Biochemist: The target is methylated-DNA--[protein]-cysteine S-methyltransferase from the Parcubacteria group.

Target sequence: MEKEISFTERVQHLVRKIPSGETRSYKEVAIAAGSPGAARAVGTIMRNNYIPDIPCHRVVRSDGNVGGYNRGGTSRKEELLKKEGVDI

Starting minibinder: QIRGTLLNMKFFESEETGDISRIRVIFRTVDGEERVLDAELLSFTVEPKGKYAILTIRFKNGAVARIRMPNPGENAPPPPDLNRISGYPIEIDQ

Computed backbone of the complex, before any changes:
Amino acid sequence: MEKEISFTERVQHLVRKIPSGETRSYKEVAIAAGSPGAARAVGTIMRNNYIPDIPCHRVVRSDGNVGGYNRGGTSRKEELLKKEGVDI
Amino acid sequence: QIRGTLLNMKFFESEETGDISRIRVIFRTVDGEERVLDAELLSFTVEPKGKYAILTIRFKNGAVARIRMPNPGENAPPPPDLNRISGYPIEIDQ
């Protein structure tokens, strides 16, 4: 059977599918989840996420700023992205 | 091609895979008819177009829905109901 899911769950599923070596912006994820203008809410979900299979570090700001990361800050996020081949 | 306005959109998770597996699109045609497209999800993409973006949903039954959504800045206030997705122009190809 299939279960209707909330905005938070939609965001989590969308981010889980971002491949290594790619990024998405907070606003892009909000739009994909069907809620344009919810970029800050996406950020809150990412900041509060400690689920290991959700690659929160792959969600970045659209202005080129990498943004924060709850597991070691901006420096750690940049390191992970560079290891995955993202050109920052 | 069917054109209309989105009345709501619902996402469903498969208990088997844990992935988004189905999307239900509820819309009103330009002729005023309320229609539902409810099918298994193949893929979807977001294409930014400056002040708006196009959300393209491809269904396993071959249908394609294109929804024209606003593309506000990341500092915009959040919408009041994140689970009500309505009011956007939609085009559906069969």

Structural biologist: All structures here are computed, and the effects on binding are computational predictions that no experiment has tested.

Biochemist: What happens with F44I and L82S in the binder?

Structural biologist: F44 rests on target L14 and A32, while L82 touches target F7 and hydrogen-bonds through its backbone to target R10 and S35. The variant ranks far worse than the start. It has no reliable placement on the target, so new contacts cannot be read. Shrinking two hydrophobic side chains may remove too much packing.

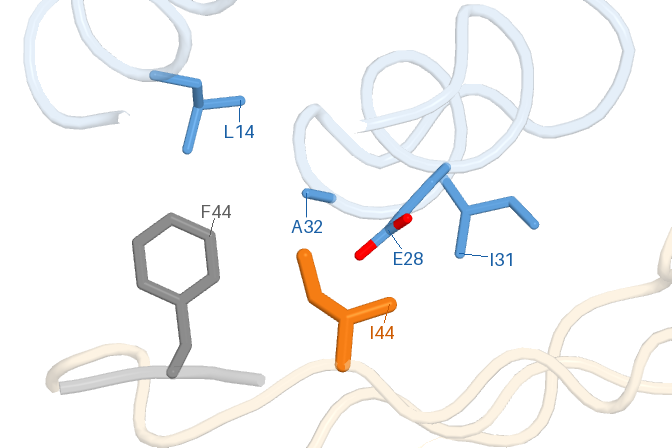
F44I is overlaid on the earlier pose near target L14 and A32, with the old side chain gray, the new one orange and target residues blue. Dashes in these pictures mark polar contacts in a single prediction; the discussion ignores those that don't recur across predictions.

Biochemist: And I85P alone?

Structural biologist: I85 sits in a binder loop against target G34. Predicted affinity decreases. Proline still meets G34, so the contacts offer no explanation, though its ring may constrain the loop unfavorably.

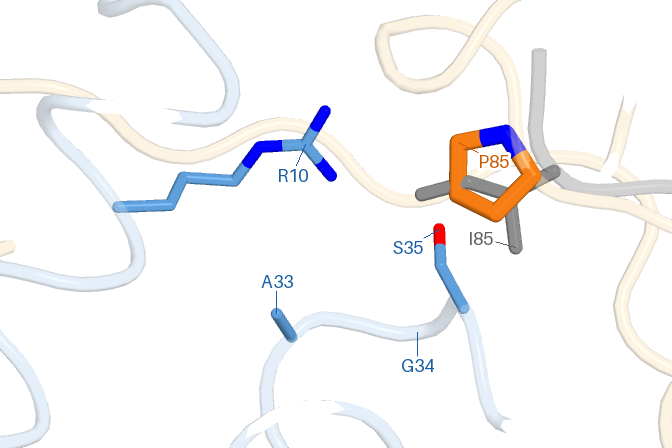
I85P is shown beside target A33, G34 and S35.

Biochemist: How about A76R with N83T?

Structural biologist: Both are in loops. A76 grazes target G37 and R40, and N83 hydrogen-bonds to target R10 and the backbone of target F7. This pair ranks worse. Arginine remains peripheral, and threonine loses both bonds, only brushing R10. That loss is a plausible cause, but the edits are not separated.

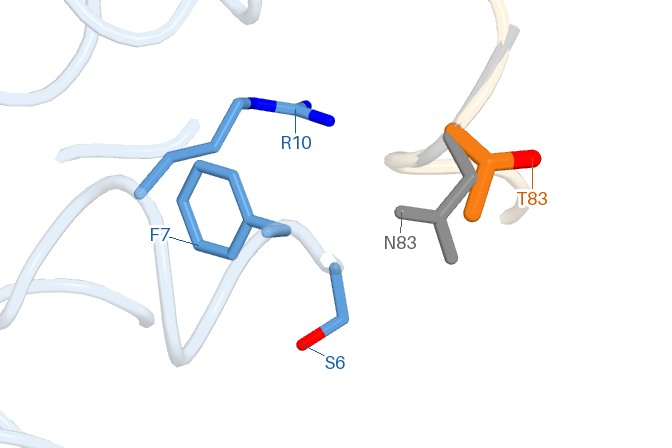
N83T is shown with target S6, F7 and R10.

Biochemist: What do E74S and L82Y do together?

Structural biologist: Loop residue E74 touches target K27, A39 and R61 and hydrogen-bonds to target S62, while L82 lies against target F7. The ranking is about the same, so the start remains the working design. Serine gives up those contacts. Tyrosine keeps F7 and the backbone bonds, and reaches target A38 and A41. Its broader packing may offset a loss, or both edits may be neutral.

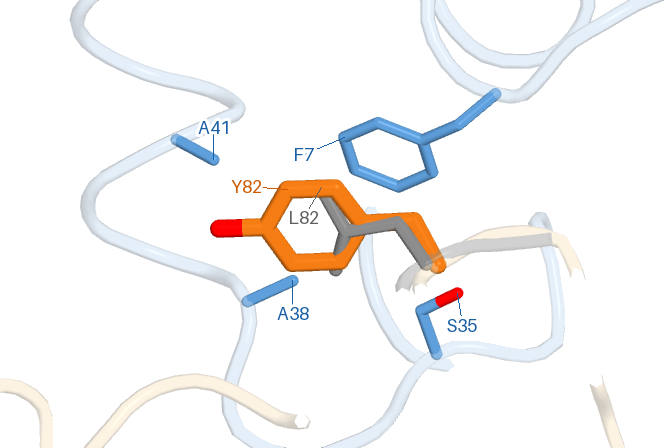
L82Y is shown among target F7, S35, A38 and A41.

Biochemist: Suppose F44I is paired with L82N.

Structural biologist: That again replaces the ring on target L14 and A32 and the leucine on target F7. Predicted affinity decreases sharply. Isoleucine reaches only A32, and nearby binder V46 loses target I31 and A32. Asparagine still touches F7 and adds a hydrogen bond to target S35, which apparently cannot make up for poorer hydrophobic packing.

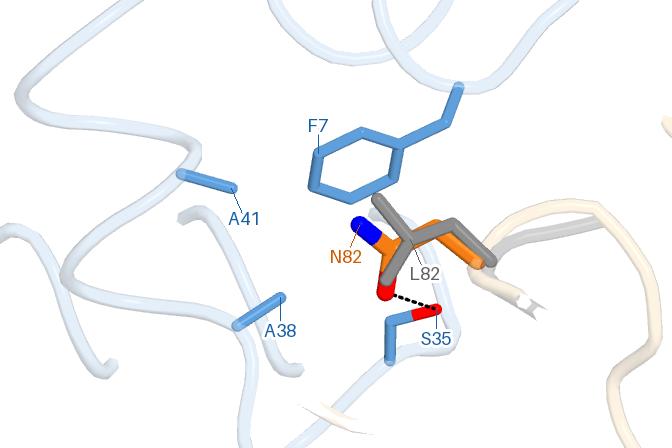
L82N appears with target F7, S35, A38 and A41.

Biochemist: What about L82P by itself?

Structural biologist: The leucine contacts target F7, with backbone bonds to target R10 and S35. With proline, the variant ranks far worse. F7 and S35 are retained, but the R10 bond goes, and binder V46, M69 and P70 each lose some packing. Proline probably reshapes the loop, with effects that spread across the interface.

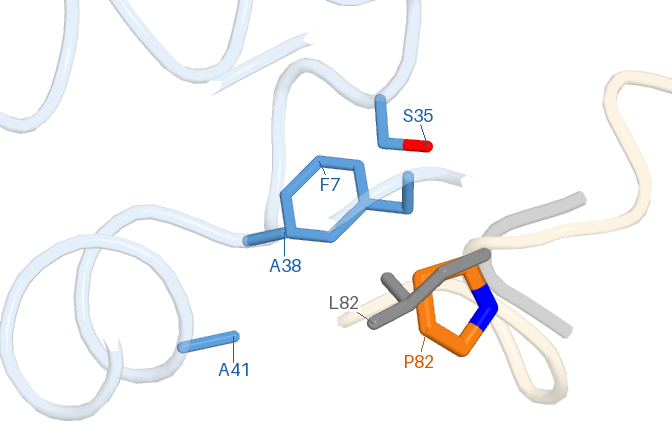
L82P is drawn beside target F7, S35, A38 and A41.

Biochemist: And G18N?

Structural biologist: G18, in the binder's second strand, makes a backbone hydrogen bond to target H13. Predicted affinity increases, and this becomes the working design. Asparagine keeps that bond, and binder E13 gains a salt bridge to target K3. Being less flexible than glycine, asparagine may steady the local backbone.

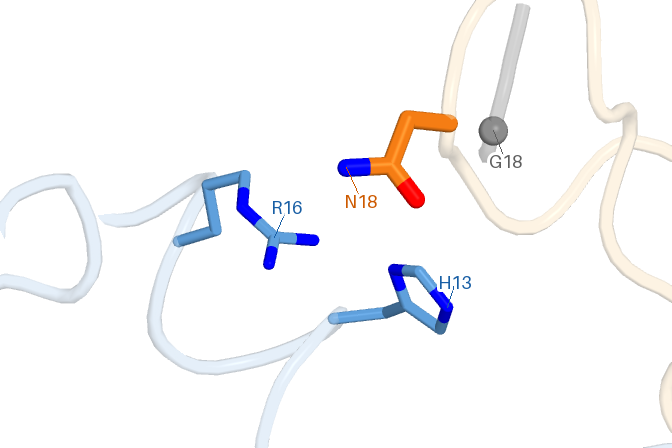
G18N is shown with target H13 and R16.

Biochemist: How do P72E and I85A fare?

Structural biologist: In the binder's loops, P72 lies on target P36 and G37, and I85 on target G34. The variant ranks better, so both edits join G18N in the working design. Glutamate keeps only G37, and alanine just skims G34. Elsewhere, binder F11, N71 and E74 gain packing on target G34, K27 and Y26 respectively, while other contacts go, including binder L82's bond to target R10. The loops may settle more comfortably, though neither edit can be credited alone.

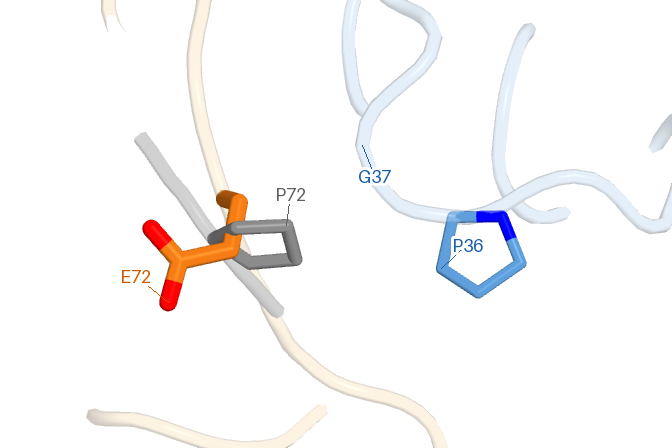
P72E is shown next to target P36 and G37.

Biochemist: What about E13M with N75S?

Structural biologist: E13, in the first strand, pairs its backbone with target K3 and forms a salt bridge to it. It also touches target I5 and hydrogen-bonds to target H13. Loop residue N75 hardly reaches target R40. Here predicted affinity decreases. Methionine keeps the pairing and lies on I5 and H13 without the side-chain bonds, while serine stays marginal. Binder F11, D19 and R22 also lose some packing, so the cause is uncertain.

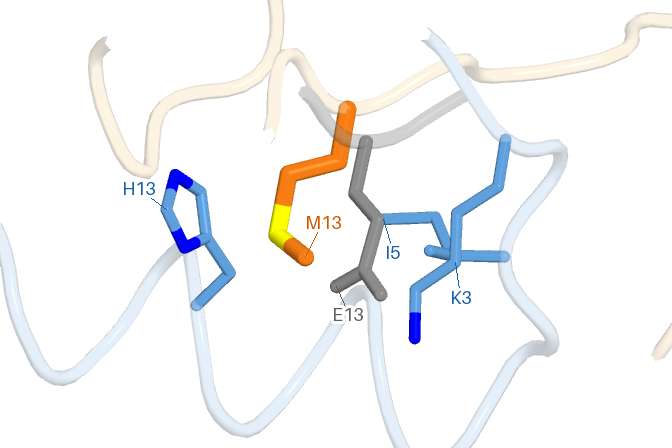
E13M is shown with target K3, I5 and H13.

Biochemist: And F11W together with L82P?

Structural biologist: F11, also in the first strand, pairs its backbone with target I5 and nestles among target I5, R10, A33 and G34. L82 now touches target F7 and A41. The combination ranks worse. Tryptophan preserves the phenylalanine's contacts, while proline loses A41 but gains a backbone bond to R10. Proline is the likelier culprit, given its earlier effect alone.

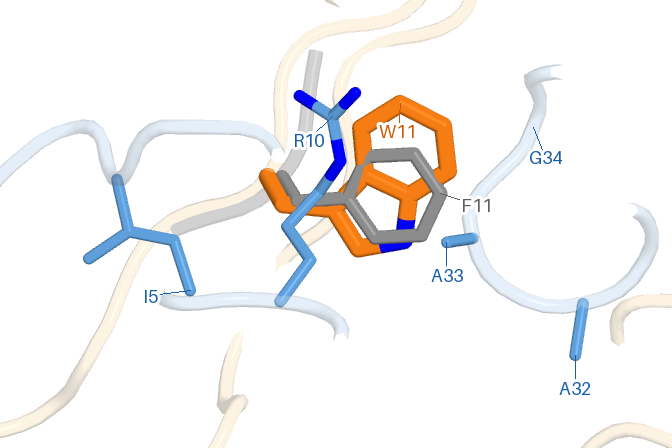
F11W is drawn among target I5, R10, A33 and G34.

Biochemist: What follows from E15V and R22Y?

Structural biologist: Loop residue E15 shares a backbone hydrogen bond with target M1, and R22, in the second strand, forms a salt bridge with target E2. There is a large decrease in predicted affinity. Neither replacement holds a lasting contact, the binder shifts, and its D19 loses a salt bridge to target K17. The original pair probably helps secure the target's N-terminal segment.

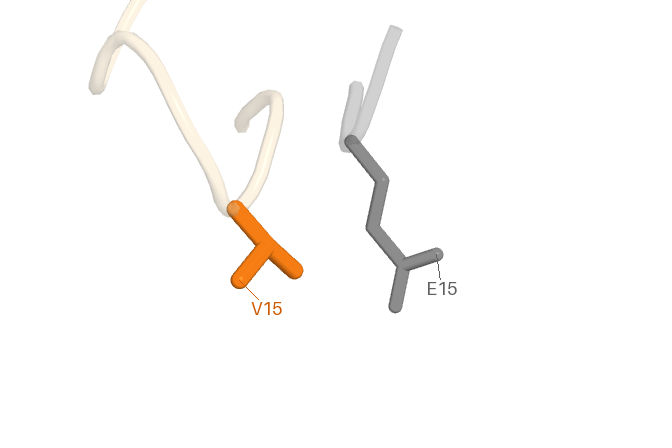
E15V is shown with the old binder overlaid on the new pose and no target residue near enough to draw.

Biochemist: How about N18E with E74Q?

Structural biologist: In the working design, N18's backbone bonds to target H13 and R16, while E74 touches target Y26 and makes a backbone bond to target R40. This variant ranks worse. Glutamate at 18 keeps only the H13 bond, and glutamine trades its predecessor's contacts for target A39. Either lost bond could matter, and placing an acid near R16 yields no salt bridge.

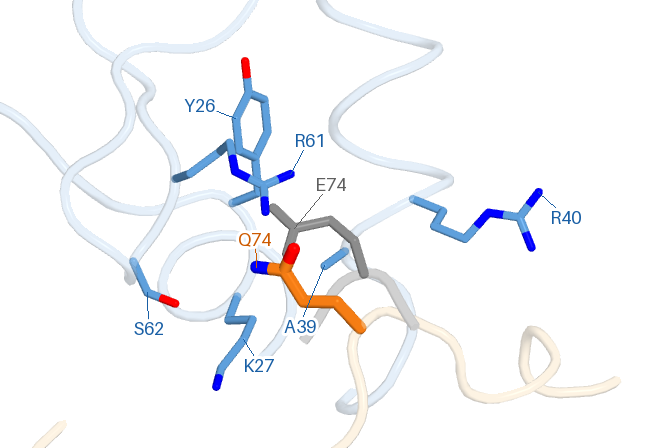
E74Q is shown with target Y26, K27, A39 and R40.

Biochemist: And K10I with D19L?

Structural biologist: K10, in the first strand, leans on target E4, and D19, in the second, forms the salt bridge with target K17. Predicted affinity decreases greatly, and the modeled pose is too uncertain to assign contacts. Both edits put hydrophobic groups beside charged target residues, which likely spoils the electrostatic match.

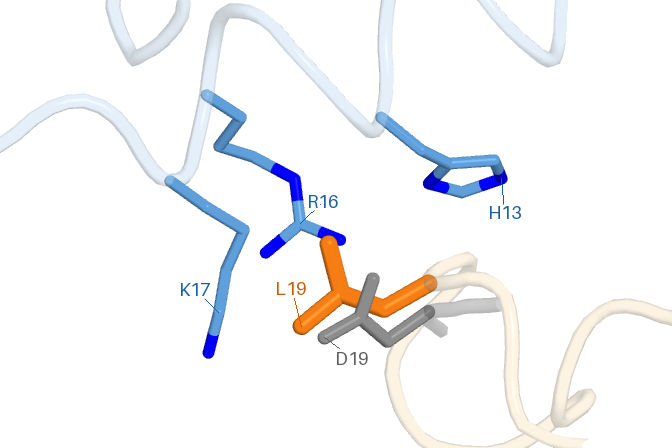
D19L is overlaid on the earlier pose near target H13, R16 and K17.

Biochemist: What do F11M and E74A do?

Structural biologist: F11 sits among target I5, R10, A33 and G34, and E74 meets target Y26 and R40. The pair ranks far worse. Methionine keeps the backbone pairing but no longer packs against I5 or G34, and alanine merely brushes target G37. Since serine at 74 is tolerated in an earlier pair, losing the aromatic ring seems the larger problem.

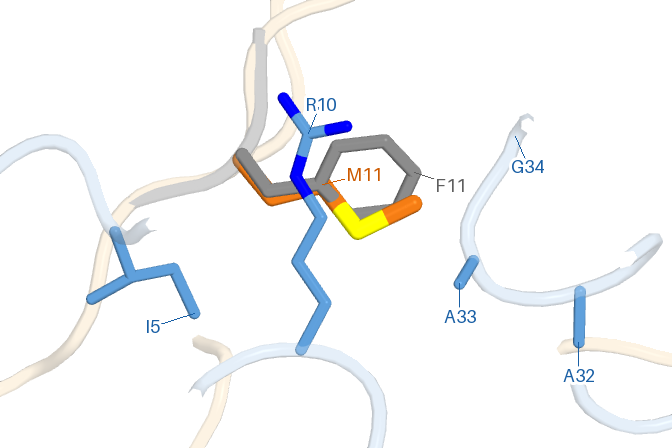
F11M appears among target I5, R10, A33 and G34.

Biochemist: What about E13L and R84M?

Structural biologist: E13 contacts target K3, I5 and H13, but also lies near the like charge of target E9. Loop residue R84 only skims target G34. Predicted affinity is essentially unchanged, and neither edit is kept. Leucine retains the backbone pairing and packs against I5 and H13, while methionine remains peripheral. Hydrophobic contact and reduced repulsion may balance the lost polar bonds.

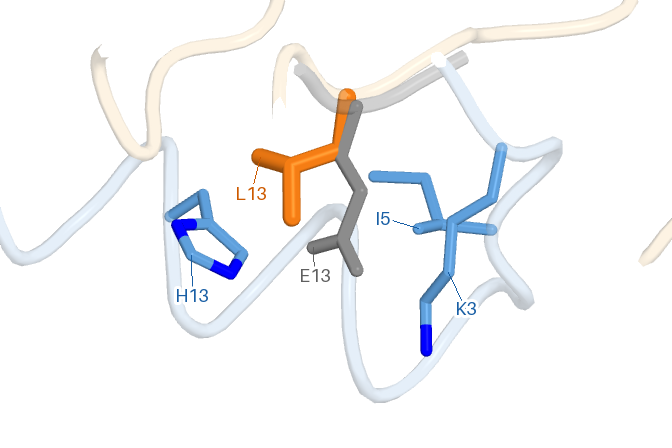
E13L is shown with target K3, I5 and H13.

Biochemist: And E13L with E72V?

Structural biologist: E13 has those same contacts, and E72 rests on target G37. This variant ranks better and becomes the working design. Leucine now packs against target K3 as well as I5 and H13, while valine lightly touches target K27, P36 and G37. Binder D19 gains a salt bridge to target R16, and binder I20 reaches target I5. The previous variant hints that valine contributes, perhaps jointly with leucine, but its sparse contacts don't show how.

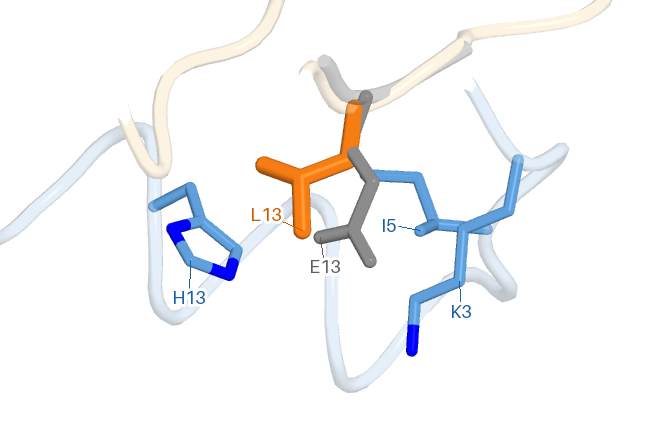
E13L is drawn in this variant beside target K3, I5 and H13.

Biochemist: Which design is best overall?

Structural biologist: That one, carrying E13L, G18N, P72V and I85A relative to the start. It ranks far better than the start, and its interface is predicted with confidence.

Final sequence: QIRGTLLNMKFFLSEETNDISRIRVIFRTVDGEERVLDAELLSFTVEPKGKYAILTIRFKNGAVARIRMPNVGENAPPPPDLNRASGYPIEIDQ

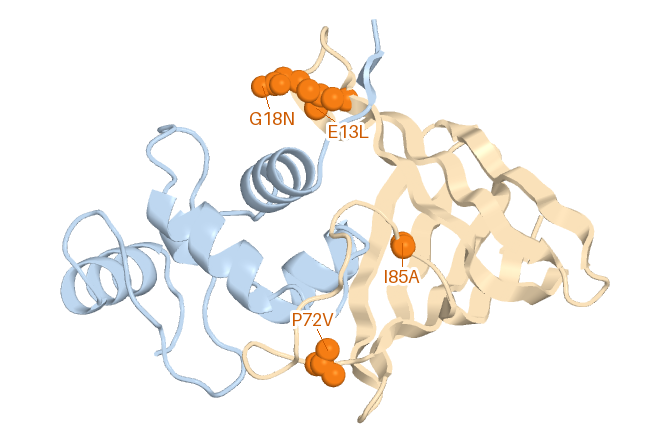
The final complex shows the target in pale blue and the binder in pale orange, with side chains that differ from the start as orange spheres.

Biochemist: So what does this target want from a binder?

Structural biologist: The predictions favor backbone pairing of binder positions 11, 13 and 15 with target I5, K3 and M1, with an aromatic side chain at 11. Leucine suits 13 when valine is at 72, and asparagine is preferred to glycine at 18. Around this segment, they favor complementary charges: binder K10 by target E4, binder R22 by target E2, and binder D19 by target R16 or K17.

On the target's helices, they favor substantial hydrophobic groups, with binder F44 on target L14 and A32, and leucine or possibly tyrosine at 82 on target F7. Binder N83 adds a hydrogen bond to that residue's backbone. Binder V46, M69, P70 and Y88 cover the target's I31 to P36 stretch, though no variant tests them. Binder positions 72 and 85 seem to need little direct contact.

The predictions argue against proline at 82 or 85, against shrinking 44 while making 82 small and polar, and against swapping the charged pairs at 10 and 19 or at 15 and 22 for hydrophobic residues. Most of these preferences come from paired edits, so the share of each position remains an inference.